# Side-chain changes in a minibinder against a DUF3572 domain-containing protein

The target is a DUF3572 domain-containing protein.

Target sequence: MPFSADRAEVLGLKALTWLAGNEELLPIFLGSSGASLSDLRDRVNDPEFLGAVLDFLLMDDSWVMAFCDHEGVPYPSLVEARATLPGGEQVHWT

Starting binder sequence: ISEQLRNPAAMTYAELLALLLELYERRVRSGRPYSARQRRDHRRIIRAMNDWIDEYGRRRGGQ

The predicted pose of the binder on its target:
Amino acid sequence: MPFSADRAEVLGLKALTWLAGNEELLPIFLGSSGASLSDLRDRVNDPEFLGAVLDFLLMDDSWVMAFCDHEGVPYPSLVEARATLPGGEQVHWT
Amino acid sequence: ISEQLRNPAAMTYAELLALLLELYERRVRSGRPYSARQRRDHRRIIRAMNDWIDEYGRRRGGQ
Repeated sequence: MPFSADRAEVLGLKALTWLAGNEELLPIFLGSSGASLSDLRDRVNDPEFLGAVLDFLLMDDSWVMAFCDHEGVPYPSLVEARATLPGGEQVHWT
Repeated sequence: ISEQLRNPAAMTYAELLALLLELYERRVRSGRPYSARQRRDHRRIIRAMNDWIDEYGRRRGGQ
């Protein structure tokens, strides 16, 4: 069964929550993406931004495993959710 | 923050996220670990955010 858009958004919000509460990874995300804390607050309702959060996690297998183990979901679920969310193309962070 | 968390079910995800990020900013400025009160508030915010997502998913997912 294909990963639904609703489930992809839910997983994206879970990832954002996990990242925002992760004191070690949050500064890495901000530094690598160029985003500010206000960007997180302003774009939380933006599915393209949720996709960017998943893109960040997908950059490192250990981050994928940590998040997916935390949520109790299979590792491929994160890739499937990213593919389902709008803006499935690579987002360049500078 | 603690007073705003008296009724977290009344808060949106964006409002809860703003509180979480406020805690993070305070930690960064102070350079100190979270206090006992701050750790409790951190856990409560995360729980409320996850509760919000679960409710959102039920309404949209038709589960």

All structures and binding effects described here are predicted by computation, not measured in a laboratory.

1. Changing M49→Q and R60→E renders the binder far less potent, by prediction, than its parent (the best design so far, here the starting one). In the parent's second helix, M49 rests against target T17 and R60 forms a salt bridge with target D6. The variant has no reliable pose. Glutamate could repel D6, and glutamine is more polar than methionine, but their effects cannot be separated. Neither is kept.

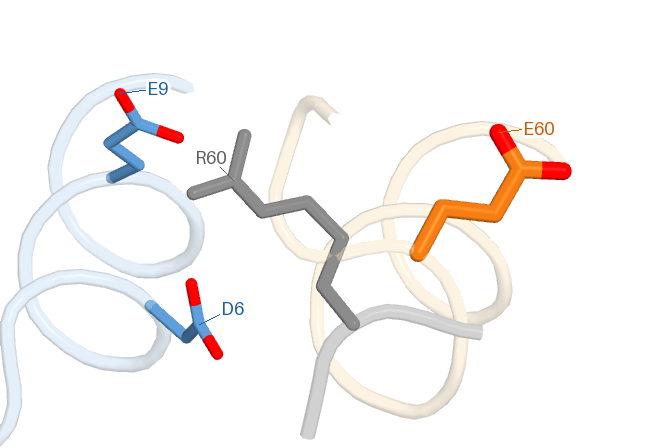
R60→E near target D6 and E9, with the variant overlaid on the parent's pose, the old side chain gray, the new one orange and target residues blue. Here and below, any dashes link polar atoms that lie close in one sampled model; the description keeps to bonds found in a majority of the models.

2. Computed for L17→Q and I46→V: essentially unaltered binding. In the binder's first helix, position 17 trades a nonpolar contact with target V44 for contacts with target L40 and R41, including hydrogen bonds to their backbone. The shorter V46 scarcely reaches target T17, while binder L20 gains contact with target G21. Gains and losses may cancel, and the parent stays.

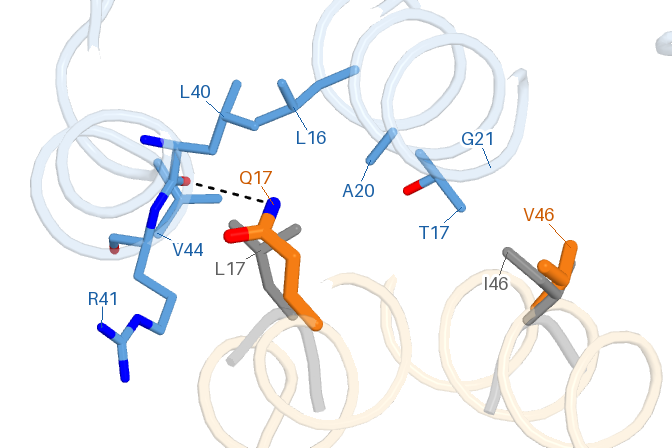
L17→Q and I46→V with target L16, T17, A20, G21, L40, R41 and V44.

3. Following E25→K and Y34→L, the binder is predicted to bind about as strongly as before. It sits differently, however: position 25 moves from target L37 to target L13, and loop position 34 leaves target E23 without finding a steady partner. Because the pose shifts, the result says little about what either position needs in the original arrangement. The parent is retained.

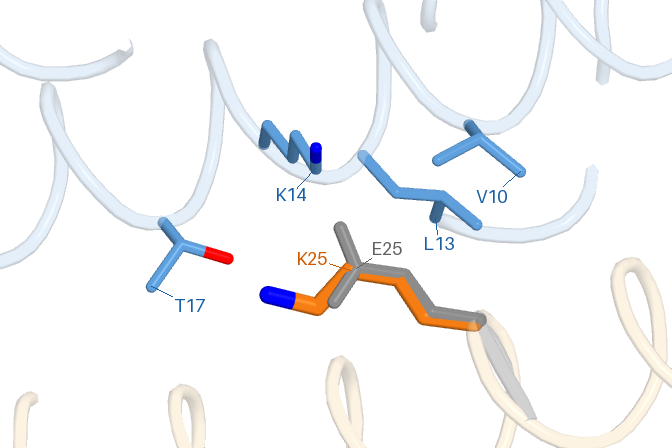
E25→K near target V10, L13, K14 and T17, with the parent overlaid on the variant's pose.

4. Y13→I with E22→D renders the binder more potent in the prediction. Binder Y13 touches target L13 and V44 and hydrogen-bonds to target T17 and the L13 backbone. Isoleucine keeps only the V44 contact, while binder L17 gains target L40. A compact side chain may let the first helix settle better, although position 22, without steady target contact before or after, could also contribute. This variant becomes the parent.

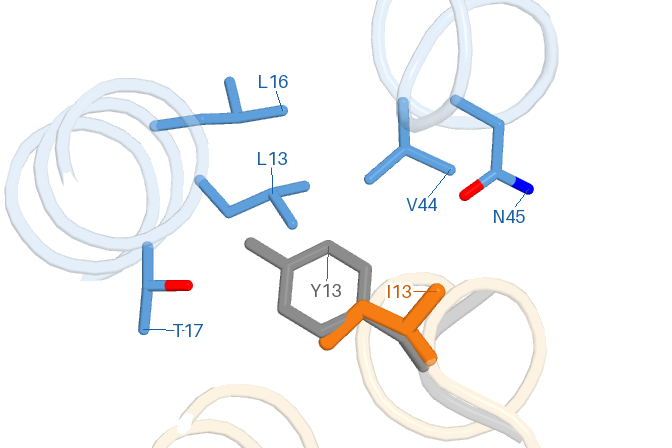
Y13→I with target L13, L16, T17, V44 and N45.

5. Computed for R27→K and G61→A: tighter binding. Like the arginine it replaces, binder K27 lies against target E23 and forms a salt bridge with it. Position 61 has no steady target contact in either form, so the contacts do not explain the gain. Alanine favors a helix more than glycine does and may steady the end of the binder's second helix. Both changes are carried forward.

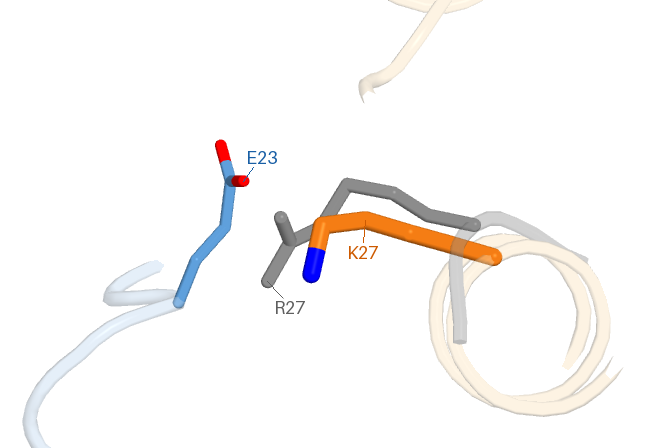
R27→K beside target E23.

6. Following Y34→H and I53→P, the binder is expected to bind far more weakly. In the parent, loop residue Y34 touches target E23, and I53 nestles against target V10, L13 and K14. No dependable pose emerges for the variant. Proline is the likelier cause, since it lacks the backbone NH that a helix needs, but histidine may share the blame. Both are discarded.

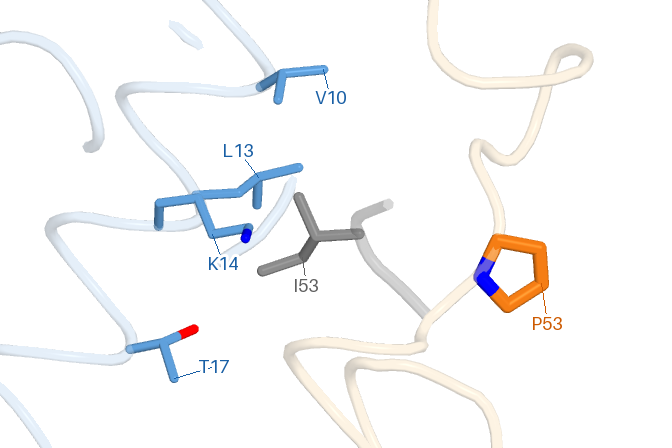
I53→P near target V10, L13, K14 and T17, with the variant overlaid on the parent's pose.

7. A18→L with L21→M leaves the predicted potency about the same. Binder L18 makes fuller contact with target R41 than alanine does. At binder position 21, methionine keeps target L37 and L40, gives up R41 and reaches A20 and L26. This largely nonpolar patch seems to accept either hydrophobic side chain, and added contact brings no clear benefit. The parent stands.

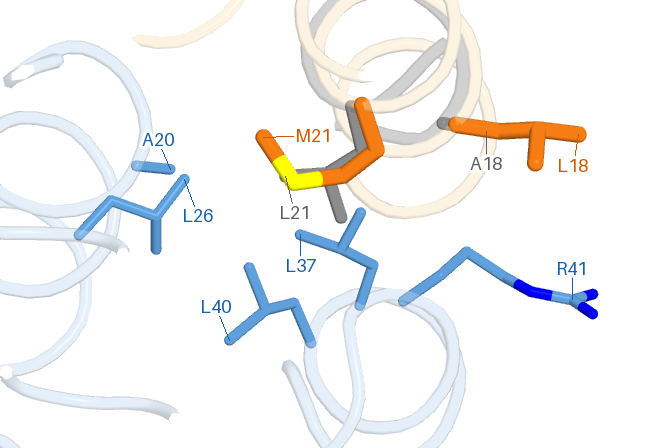
L21→M and A18→L with target A20, L26, L37, L40 and R41.

8. Computed for R39→N and M49→S: weaker binding. Both lie in the binder's second helix. Neutral N39 loses the salt bridge to target E23, and the small S49 only grazes target T17. Elsewhere, binder L20 gains target G21 while binder L17 loses target L40. The lost charge pair and the thinner cover over T17 are both plausible costs, and neither change is kept.

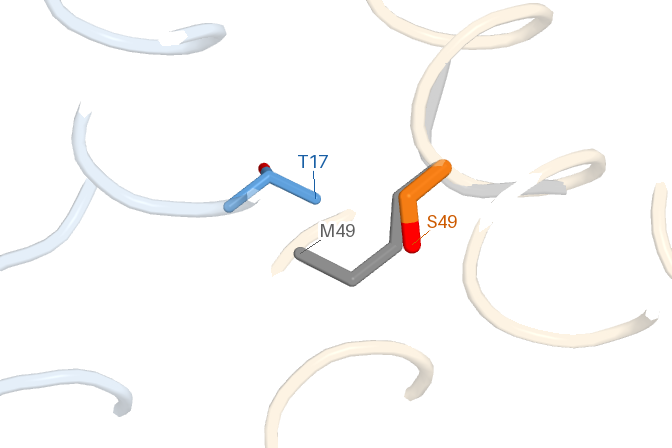
M49→S beside target T17.

9. Following K27→P and Y56→K, predicted binding is much weaker. The parent's K27 pairs with target E23, and its Y56 hydrogen-bonds to target E9 while lying across E9, V10 and L13. The variant cannot be placed with confidence. Proline probably distorts the first helix, and lysine, though opposite in charge to E9, lacks the ring's broad nonpolar face. The parent is unchanged.

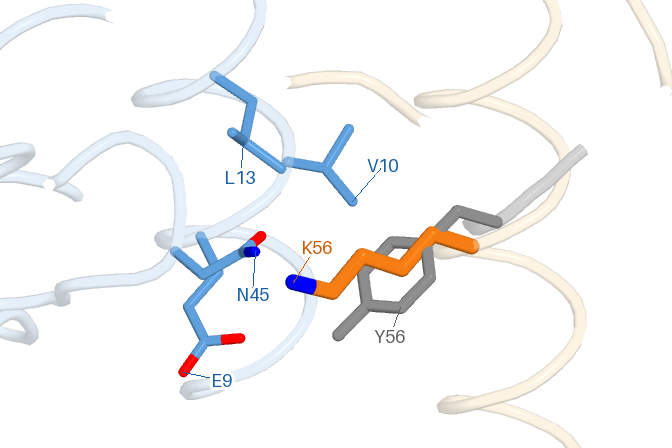
Y56→K with target E9, V10, L13 and N45.

10. L21→K with Y24→N renders the modelled binder far less potent. In the parent's first helix, L21 contacts target L37, L40 and R41, and Y24 covers target L26 and L37. The variant's pose is uncertain. A charge and a short amide are likely poor partners for these leucines, and lysine also brings a like charge toward R41. Both changes are dropped.

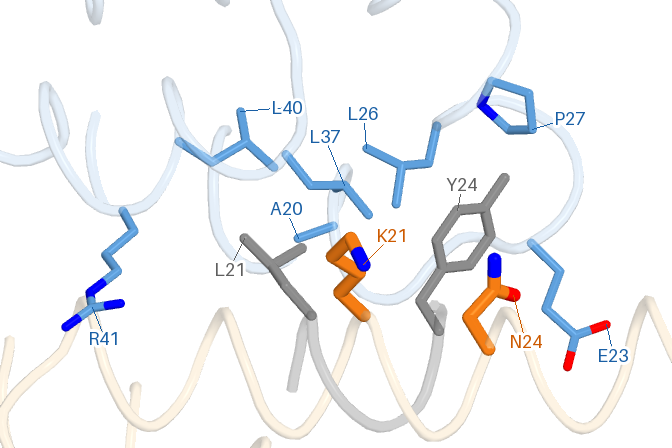
L21→K and Y24→N with target A20, E23, L26, P27, L37, L40 and R41.

11. Computed for L20→V and R60→N: much weaker binding. The binder takes a different pose, in which position 20 meets target V44 instead of A20, and N60 has no steady partner in place of target D6. Both variants that replace binder R60 fare badly, which suggests that its salt bridge matters, though each carries another change. The parent stays.

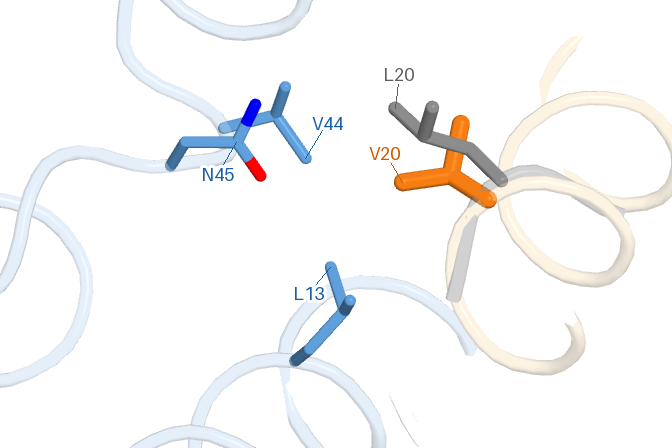
L20→V near target L13, V44 and N45, with the parent overlaid on the variant's pose.

12. Following A14→R and G62→A, the binder is predicted to bind more strongly. In the first helix, A14 hardly reaches target V44, whereas arginine lies along target R41 and V44 and hydrogen-bonds to the R41 backbone. That reach may outweigh the pairing of like charges. Binder L17 also gains target L16, while binder Y56 loses target V10. A62 has no steady target contact but could help by stabilizing the helix. This variant is the new parent.

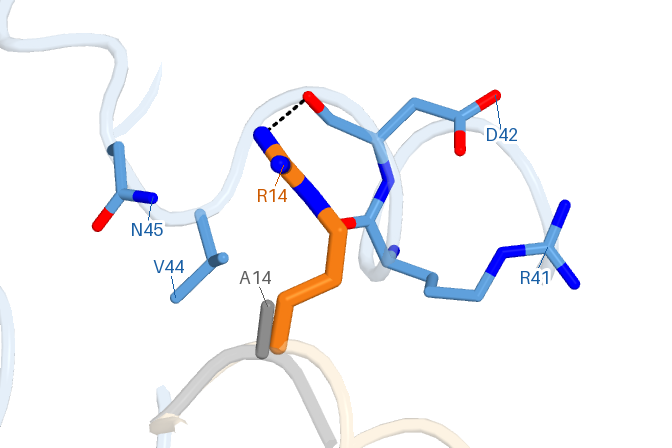
A14→R with target R41, D42, V44 and N45.

13. I46→S with M49→T renders the binder much less potent, according to the prediction. Binder T49 still touches target T17, but S46 loses that contact. Binder R14 shifts from target R41 to D42, and binder L20 leaves target A20. Since valine is tolerated at position 46 in variant 2 despite little contact, the cost may lie in losing nonpolar bulk from both positions together. Neither change is adopted.

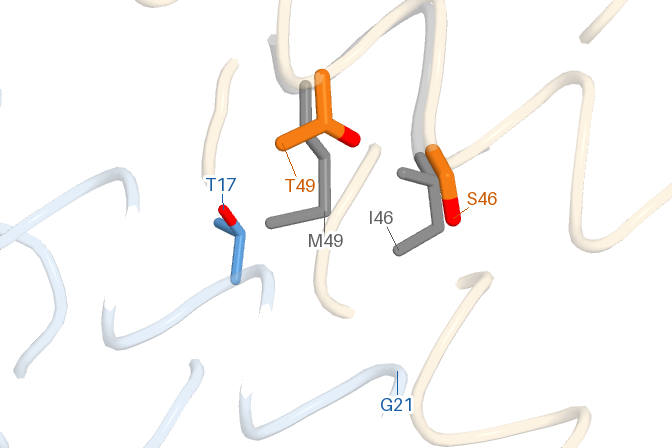
M49→T and I46→S with target T17 and G21.

14. Computed for Y24→V and N50→E: far weaker binding. Binder V24 only brushes target A20 and L26, where tyrosine covers L26 and L37. Binder position 50 leaves target K14; its glutamate hydrogen-bonds to target H70 but sits near the like charge of target E71. Binder L17, E25 and K27 also lose contact with target L16, L37 and E23, respectively. Lost packing and repulsion may both contribute, and the parent is kept.

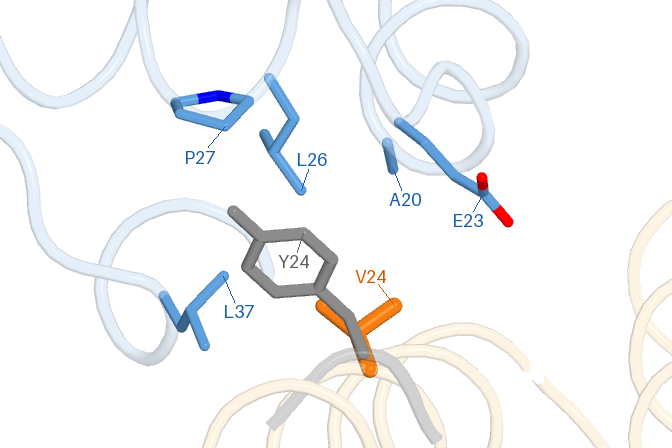
Y24→V with target A20, E23, L26, P27 and L37.

15. Following I13→L and I53→M, the binder is expected to bind much more weakly. Binder L13 keeps target V44 and adds T17, while binder M53 keeps target L13 and K14 but loses V10, which binder Y56 picks up. Binder R14 now lies near the like charge of target R41, and binder H42 loses its hydrogen bond to the target G21 backbone. Binder L17 and K27 also lose packing. Both changes preserve hydrophobicity, so side-chain shape probably matters. Neither is retained.

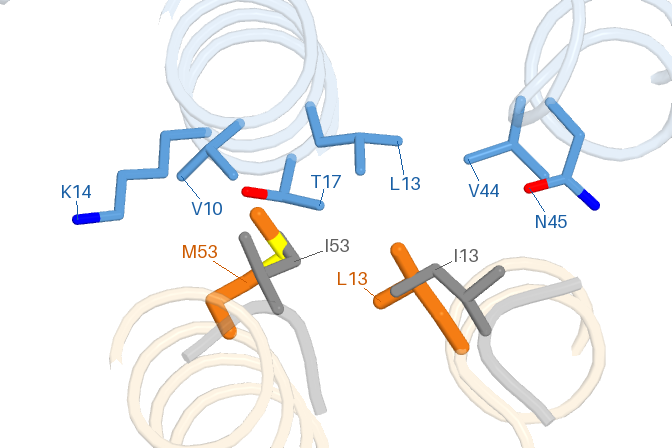
I53→M and I13→L with target V10, L13, K14, T17, V44 and N45.

16. L20→T with Y24→L lowers the predicted potency sharply. The parent's L20 sits against target A20 and its Y24 against target L26 and L37, but the variant finds no trustworthy pose. Threonine, like valine earlier, is shorter than leucine and less suited to a helix. Every replacement of Y24 also accompanies a large loss, suggesting a need for the ring, although none is tested alone. The parent remains.

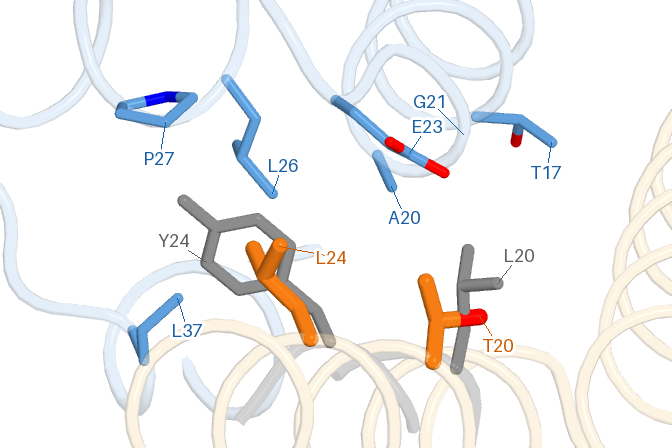
Y24→L and L20→T with target T17, A20, G21, E23, L26, P27 and L37.

17. Computed for I13→F and K27→M: roughly unaltered binding. Binder F13 touches target L13 as well as V44, so a ring can fit here. Binder M27 stays against target E23 without a salt bridge. Binder L20 gains target G21 and Y24 gains target E23, while binder R14 and L17 lose packing against target R41. Either the salt bridge is dispensable or new contacts offset it. The parent is not replaced.

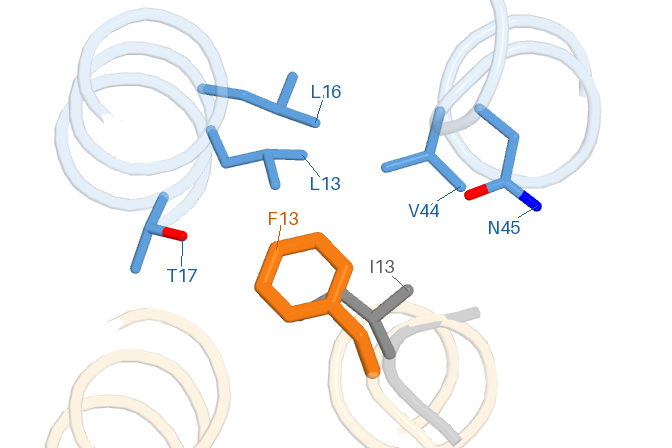
I13→F with target L13, L16, T17, V44 and N45.

18. Following R14→E and L17→Y, the binder is predicted to bind far more weakly. In the parent, R14 hydrogen-bonds to the target R41 backbone, and L17 fits among target L16, L40, R41 and V44. The variant's placement is unreliable. Glutamate cannot donate that hydrogen bond and may repel target D42, while tyrosine may be too large for a site that accepts glutamine in variant 2. Both are discarded.

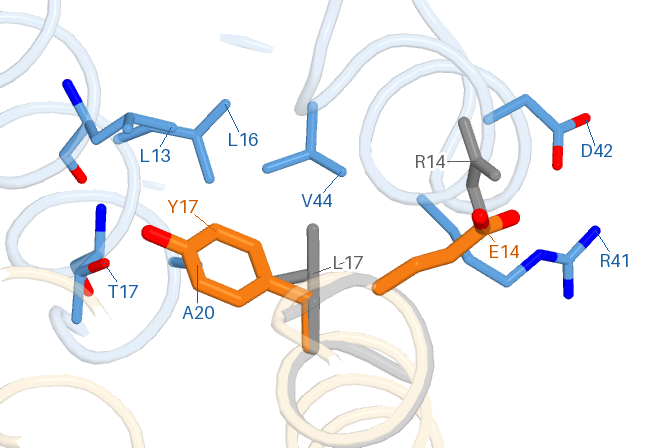
L17→Y and R14→E near target L13, L16, T17, A20, R41, D42 and V44, with the variant overlaid on the parent's pose.

The best design is variant 12, which carries Y13→I, A14→R, E22→D, R27→K, G61→A and G62→A. It is predicted to bind far more strongly than the starting design, with a confidently modelled interface.

Final binder sequence: ISEQLRNPAAMTIRELLALLLDLYERKVRSGRPYSARQRRDHRRIIRAMNDWIDEYGRRRAAQ

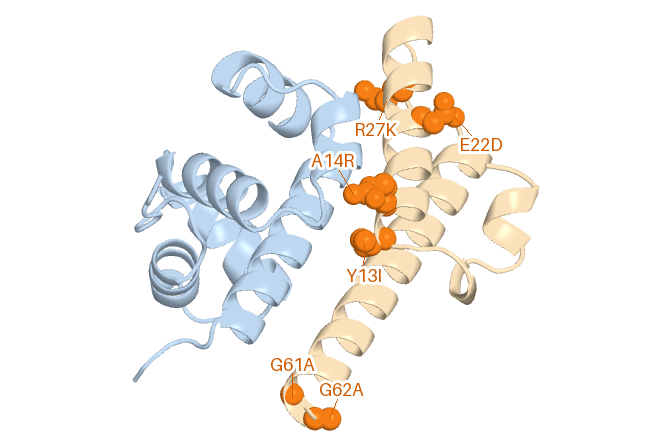
The whole final complex, with the target pale blue, the binder pale orange and side chains that differ from the start as orange spheres.

Because the changes come in pairs, the preferences of single positions are inferences. On the binder's first helix, the predictions favor nonpolar cover for the target's hydrophobic surface: leucine at 20 against target A20, leucine or methionine at 21 against L37 and L40, and tyrosine at 24 over L26 and L37. Near target V44 and R41, they favor isoleucine at 13 (phenylalanine is tolerated), arginine at 14, and a medium-sized leucine or glutamine at 17.

On the second helix, they favor nonpolar bulk at 46 and 49 beside target T17, isoleucine at 53 against V10, L13 and K14, and tyrosine at 56 by E9 and L13. Complementary charges complete the interface: binder R60 with target D6, binder D54 (never varied) with target K14, and binder R39 and K27 with target E23, though K27's charge appears less critical. Alanine at 61 and 62 accompanies gains without steady target contact.

The predictions disfavor proline within either helix, polar or shortened side chains at 20, 21 and 24, acidic residues at 14, 50 and 60, and even the seemingly mild pairing of leucine at 13 with methionine at 53.